User: A cysteine flanked by two asparagines marks this site on a bacterial ArsC family transcriptional regulator. How does a 93-residue minibinder meet it?

Target: MSISVYGIKNCNTMKKAFDWLAAKGLSYDFHDYKKAGISDEKIAEWMEQVEPAKLINNRGTTFRKFSDEMKANFKDAAVAKEMMLENQSVIKRPIIEKDGKVVVMGFDDEEYSKVFA

Starting binder: GRRPDFDEERNFREAAAAVRRLHANPDLESMSYHVGDDGEIDVEYDRRRGRFKLDAVYYYEDDEVEASARDLSLDEVLREIRRFLRAVRRLLQ

A model of the two together, with the target as the first chain:
Amino acid sequence: MSISVYGIKNCNTMKKAFDWLAAKGLSYDFHDYKKAGISDEKIAEWMEQVEPAKLINNRGTTFRKFSDEMKANFKDAAVAKEMMLENQSVIKRPIIEKDGKVVVMGFDDEEYSKVFA
Amino acid sequence: GRRPDFDEERNFREAAAAVRRLHANPDLESMSYHVGDDGEIDVEYDRRRGRFKLDAVYYYEDDEVEASARDLSLDEVLREIRRFLRAVRRLLQ
Repeated sequence: MSISVYGIKNCNTMKKAFDWLAAKGLSYDFHDYKKAGISDEKIAEWMEQVEPAKLINNRGTTFRKFSDEMKANFKDAAVAKEMMLENQSVIKRPIIEKDGKVVVMGFDDEEYSKVFA
Repeated sequence: GRRPDFDEERNFREAAAAVRRLHANPDLESMSYHVGDDGEIDVEYDRRRGRFKLDAVYYYEDDEVEASARDLSLDEVLREIRRFLRAVRRLLQ
């Protein structure tokens, strides 16, 4: 079982996810997409698996900084992709892949328990 | 459910701890703190100038509370976070 965690390190939601995985004895690789960036190809790969709007945090401070036109159209795949490439902090965190597939976004104890059972 | 899970003192304690870690650790440039599902506090620290920048927002129904400030000292950013969280509490009452 291969677990990859994508996000930004100094974030309380990320800490909840890291602590949960550690408490279950689950090993994972962590990719800090603010420090290392995130490729066009990885975002496209995610968008093949989940609706583009689900990858966007539209209730945070980063989303508010985009133009009104982009915010109004964030459900469009091309707009969502442009937002994520322009400012990675708009991406929901964490995004967790299990065996190369996106299985959770954000943190929810019940959802994690089902996915990693 | 319908009523947000919000605890001003817990949220302040946790956000303040994150700001203090940011201040103390030269490998960090920012912190992010999600206030439940409906809000976020983001703080950046310009280590060369010794100044903080705060952006925060909380949504409830059709209303919002926001804060935006820059060129803050450590004491100032902590006070602004407390002020923001108090405004959120009042919005939810």

Expert: The binder's first strand pairs its backbone with target N10 and N12, on either side of C11. Its other strands face target R59, G60, T61, R64 and K65, with R93 nearby. All structures and binding effects here are predictions, as none of these binders has been made or tested. Each variant is compared with the template, the best design so far.

User: Binder L28 rests against target N10, and Y33 against N12. What do L28→Q and Y33→F do together?

Expert: Predicted affinity decreases sharply, and no reliable pose emerges. Either the more polar loop residue or the missing tyrosine hydroxyl could be responsible.

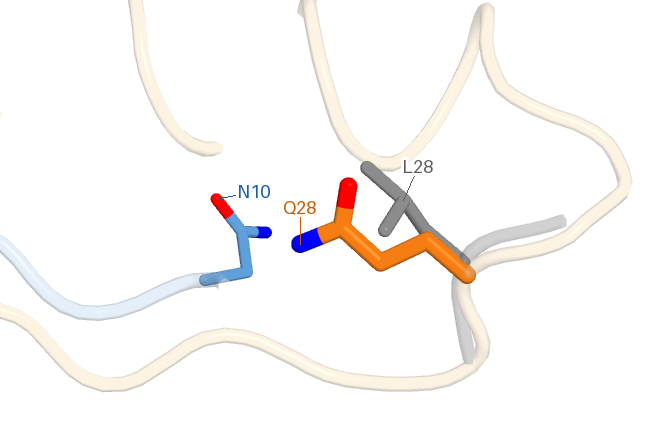
L28→Q beside target N10, overlaid on the earlier pose, with the old side chain gray, the new one orange and target residues blue. Dashes in these pictures mark polar contacts in a single prediction; the text follows the consensus of the predictions, so the two can differ.

User: What about L22→Y with E40→W? L22 only grazes target N10, while E40 lies against G60, hydrogen-bonds to the T61 backbone and forms a salt bridge with R93.

Expert: The calculation strongly disfavors the pair and cannot place the binder with confidence. Replacing a well-connected carboxylate with a bulky ring is a plausible cause, though L22→Y may contribute.

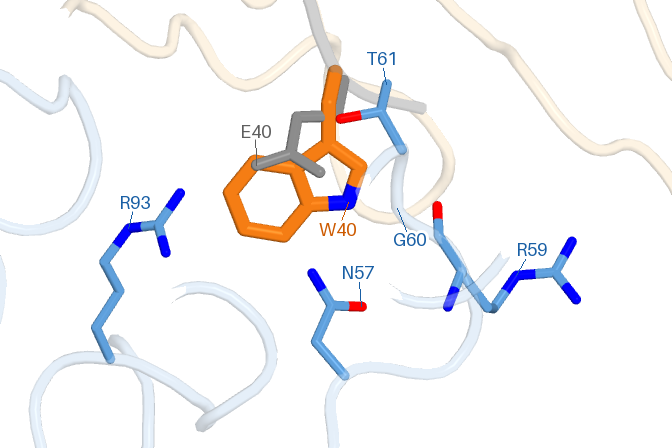
E40→W overlaid on the earlier pose, near target G60, T61 and R93.

User: D38 forms a salt bridge with target R59. How does D38→Q fare?

Expert: Predicted affinity falls steeply, leaving no dependable pose. Glutamine can hydrogen-bond but is uncharged, which suggests that the attraction to R59 matters.

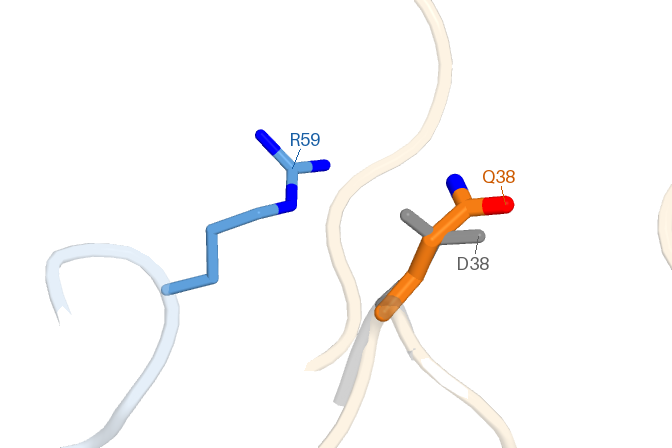
D38→Q overlaid on the earlier pose, beside target R59.

User: And L28→M with S32→A? L28 touches target N10. S32 pairs its backbone with N10 and N12, touches C11 and hydrogen-bonds to R93.

Expert: This variant is heavily disfavored by the calculation. M28 still touches target N10 and A32 keeps the backbone pairing, but the contacts with C11 and R93 disappear. Alanine may be too small here, although the mutations are not separated.

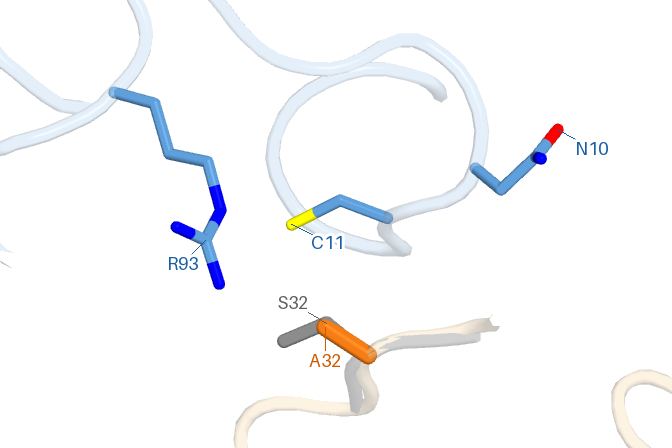
S32→A with target N10, C11 and R93.

User: A18, in the binder's first helix, hardly reaches target N10. What happens with A18→M?

Expert: Predicted affinity increases, and this variant becomes the template. M18 lies against target N10, C11 and N12, so its long, flexible side chain probably fills space that alanine leaves empty.

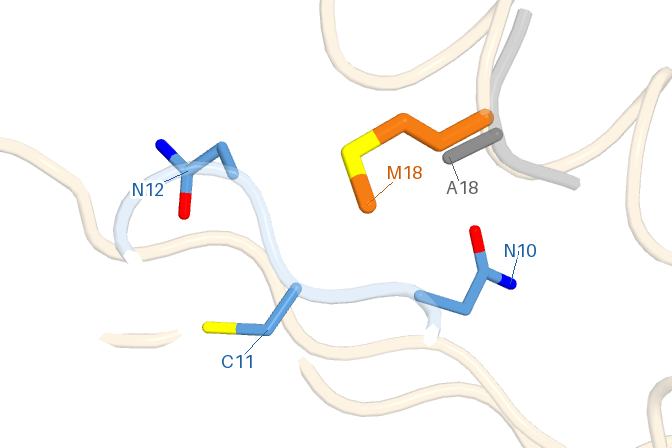
A18→M with target N10, C11 and N12.

User: D55 touches target T61 and pairs with the charge of K65. What does D55→N do?

Expert: It brings a large decrease in predicted affinity, with no trustworthy pose. The salt bridge may help this template, but that alone does not establish a general need for an acid here.

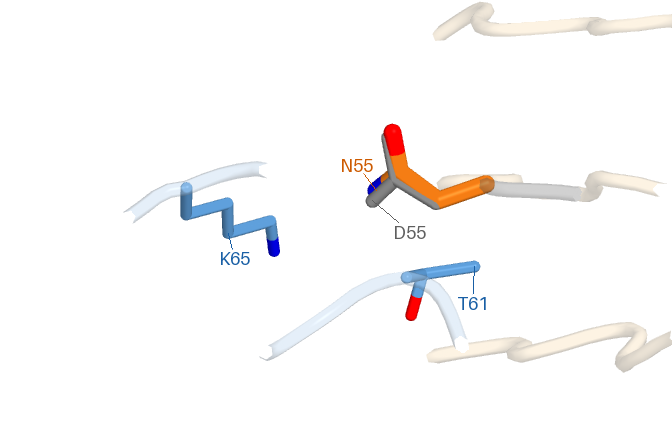
D55→N overlaid on the earlier pose, near target T61 and K65.

User: Suppose L28→Y comes with G39→A. L28 contacts target N10, and G39 just brushes R59.

Expert: The calculation disfavors it. Y28 stays against target N10, and A39 makes no lasting contact. Binder D37 gains a backbone hydrogen bond to target R59, and E40 trades its bond to the T61 backbone for one to N57. Binder H34 loses its bond to T13 and its contact with R93. That rearrangement may be the cost, and either mutation could drive it.

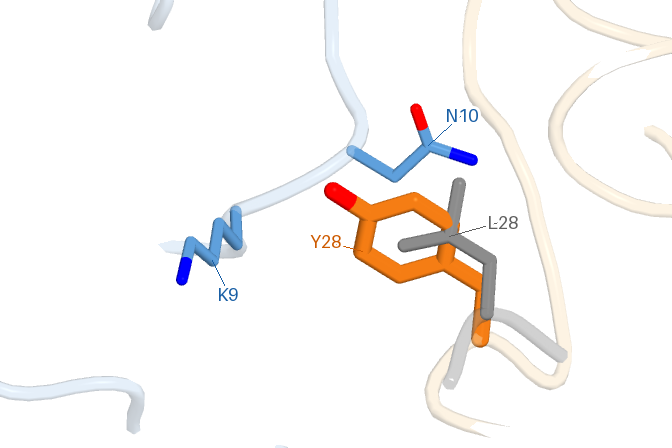
L28→Y near target K9 and N10.

User: H34 hydrogen-bonds to target T13, bonds through its backbone to N12, and leans on T13 and R93. How about H34→Y?

Expert: Predicted affinity drops a long way. Y34 keeps the backbone bond, touches target C11, T13 and R93, and hydrogen-bonds to N57 instead of T13. Losing the T13 bond or fitting in a larger ring may outweigh the new contacts.

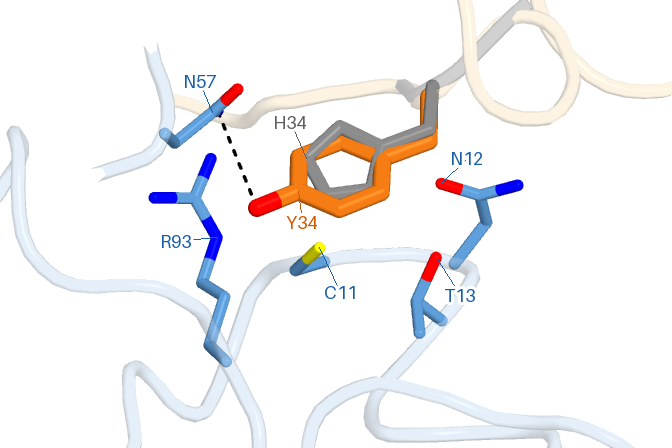
H34→Y among target C11, N12, T13, N57 and R93.

User: Y33 sits against target N12. What follows from Y33→T?

Expert: The mutation is strongly disfavored by the calculation, and the pose becomes uncertain. Threonine suits strands, but it probably cannot replace the ring's broad surface against N12 or within the binder.

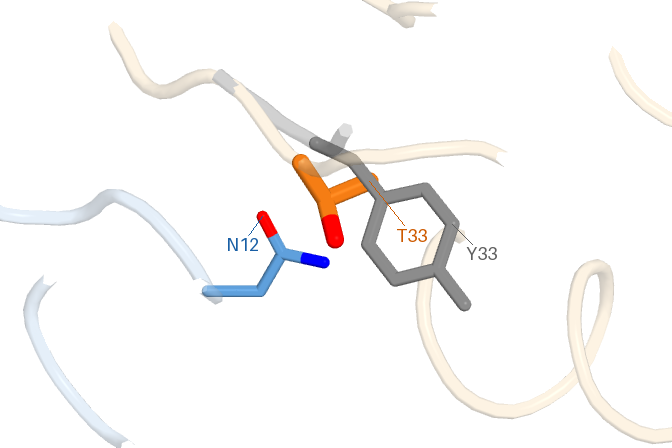
Y33→T overlaid on the earlier pose, beside target N12.

User: Take P4→R with M18→A. P4 has no consistent target contact, while M18 covers target N10, C11 and N12.

Expert: Predicted affinity decreases greatly. Neither R4 nor A18 holds a contact, and binder E40 loses its bond to the target's T61 backbone. Removing methionine likely undoes its earlier benefit, though R4 may add to the loss.

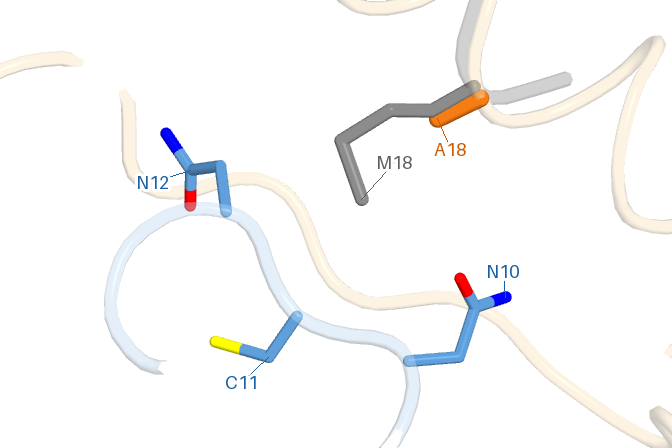
M18→A with target N10, C11 and N12.

User: What of R21→K and E40→D, which both preserve charge? R21 hydrogen-bonds to target N10, and E40 engages G60, T61 and R93.

Expert: The calculation disfavors them by a wide margin and settles on no pose. Aspartate may be too short to span target T61 and R93, but the lysine's share is unknown.

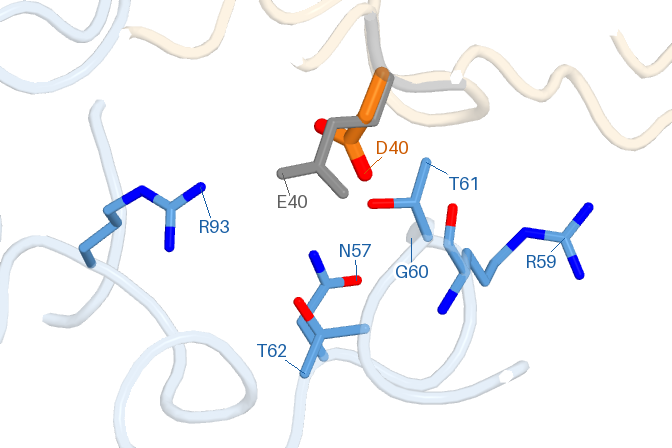
E40→D overlaid on the earlier pose, near target G60, T61 and R93.

User: Consider S32→I with H34→E. Besides their backbone pairing, S32 touches target C11 and hydrogen-bonds to R93, while H34 bonds to T13 and rests on T13 and R93.

Expert: This pair is favored by the calculation and joins M18 in the template. Both keep the backbone pairing. I32 nestles against target I8, C11 and R93, while E34 touches C11, retains the T13 bond and forms a salt bridge with R93. Added nonpolar contact and complementary charge could both help, and neither mutation can take sole credit.

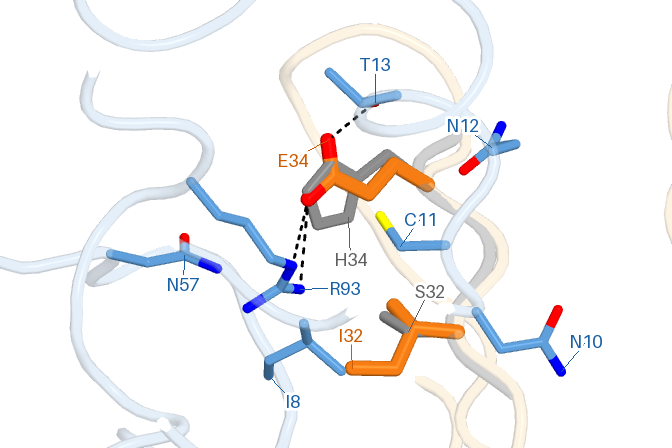
S32→I and H34→E with target I8, C11, T13 and R93.

User: How do I32→K and Y33→H fare? I32 meets target I8, C11 and R93 and pairs with N10 and N12, and Y33 touches N12.

Expert: There is a steep decrease in predicted affinity, and no credible pose. Lysine would put positive charge near target R93, and histidine offers a smaller ring. Either could be harmful.

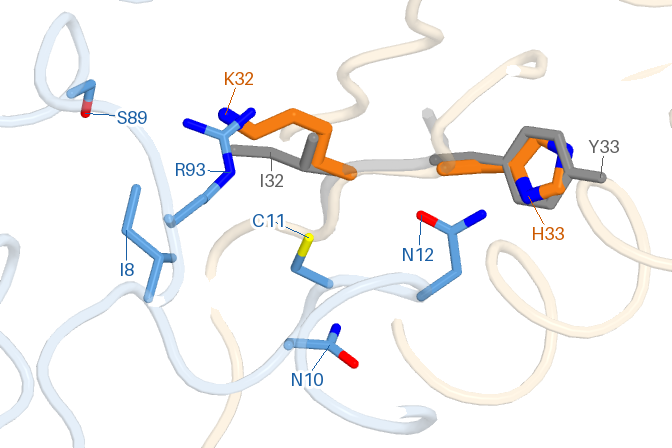
I32→K and Y33→H overlaid on the earlier pose, near target I8, C11, N12 and R93.

User: And R21→E with Y59→V? In this template, R21 has no persistent target contact. Binder Y59 lies against target R59, bonds to it through the backbone, and hydrogen-bonds to R64.

Expert: Predicted affinity is essentially unchanged, so the template stays. E21 remains out of contact, V59 keeps only the backbone bond, and binder S30 loses a hydrogen bond to target K34. The tyrosine side chain seems dispensable, unless E21 compensates.

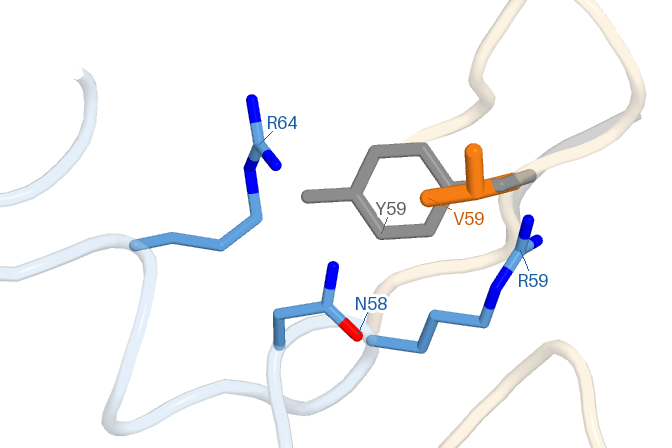
Y59→V near target N58, R59 and R64.

User: What about E34→G with E40→Y? E34 contacts target C11, N12 and T13, E40 contacts N57, G60 and T61, and both form salt bridges with R93.

Expert: The calculation strongly disfavors this variant, giving no clear placement. Target R93 would lose both acidic partners, and glycine may also loosen the binder's strand.

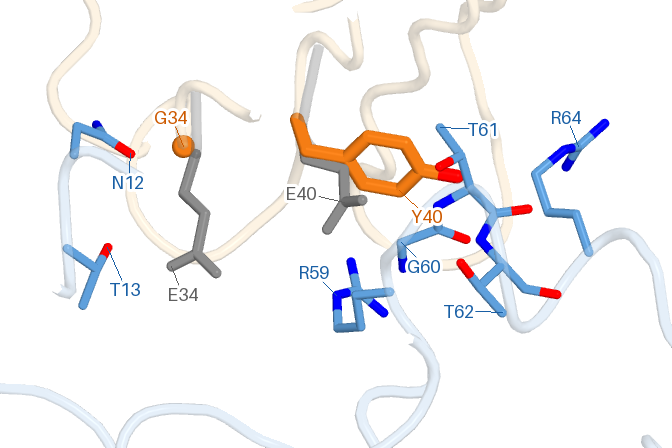
E34→G and E40→Y overlaid on the earlier pose, near target N12, T13, G60 and T61.

User: What does E40→R do alone, given E40's ties to target N57, G60, T61 and R93?

Expert: Predicted affinity decreases substantially. R40 touches target T61 and hydrogen-bonds to T62, but brings positive charge close to R93. Binder E34, D55 and V57 lose contact with target C11, T61 and G60, respectively. Repulsion in place of a salt bridge probably disturbs the wider interface.

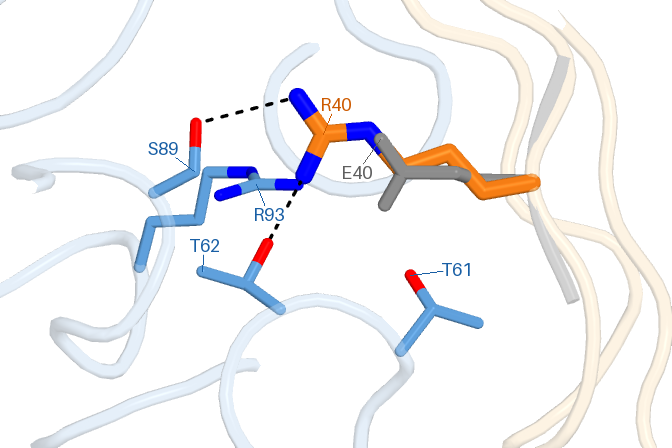
E40→R near target T61, T62 and R93, with the old binder overlaid on the new pose.

User: And D37→E with E40→K? D37 only skims target R59, and E40 has those same ties, including R93.

Expert: The pair is sharply disfavored by the calculation, and its pose is unresolved. Lysine probably meets the same repulsion as arginine, though D37→E is not assessed alone.

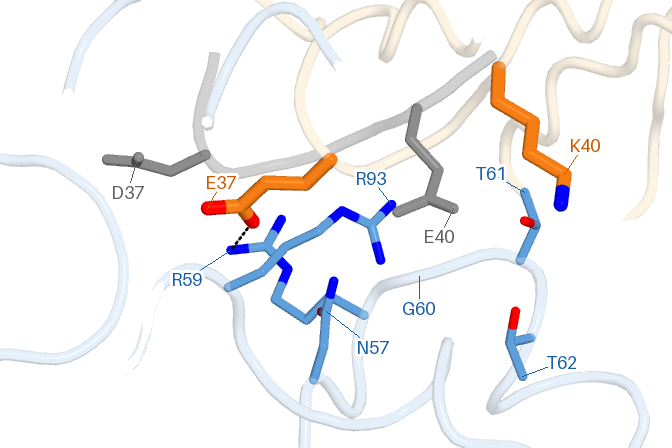
E40→K and D37→E near target R59, T61 and R93.

User: What happens with L28→M and D55→R? L28 touches target N10, and in this template D55 touches T61 without a salt bridge to K65.

Expert: Predicted affinity stays about level, and the template is kept. M28 and R55 preserve those contacts, while binder M18 slips off target N10. An acid at 55 appears unnecessary here. The contacts do not fully explain the contrast with D55→N, though the templates differ.

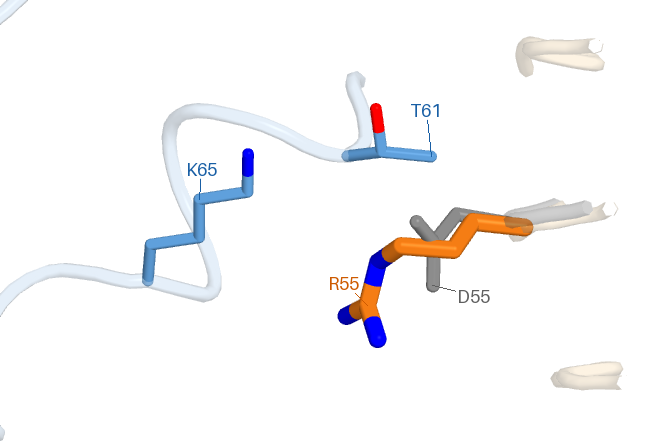
D55→R near target T61 and K65.

User: Which design is best overall?

Expert: The one carrying A18→M, S32→I and H34→E. Its predicted affinity is far higher than the starting binder's, and its modelled interface is confident.

Final binder: GRRPDFDEERNFREAAAMVRRLHANPDLESMIYEVGDDGEIDVEYDRRRGRFKLDAVYYYEDDEVEASARDLSLDEVLREIRRFLRAVRRLLQ

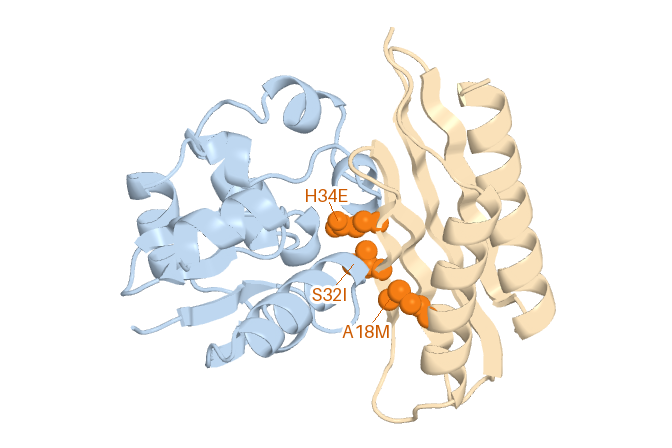
The whole final complex, with the target pale blue, the binder pale orange and the side chains that differ from the start as orange spheres.

User: So what does this target want from a binder?

Expert: The predictions favor a strand paired with target N10 and N12, surrounded by substantial side chains: methionine at binder position 18 over C11 and its neighbors, isoleucine at 32 against I8 and C11, and tyrosine at 33 against N12.

They also favor acids facing the target's arginines, with D38 at R59, and E34 and E40 at R93. The support for I32 and E34 is joint. Every variant replacing E40 is disfavored, although only arginine is assessed alone. Binder V57 against target G60, T61 and R64, and the salt bridges from binder E64 and E66 to R64, complete the interface but are never varied.

Binder positions 21, 28, 55 and 59 tolerate some substitutions, depending on context. The predictions argue against positive charge near target R93, neutralizing binder D38, tyrosine at 34, and small side chains at 18, 32 or 33.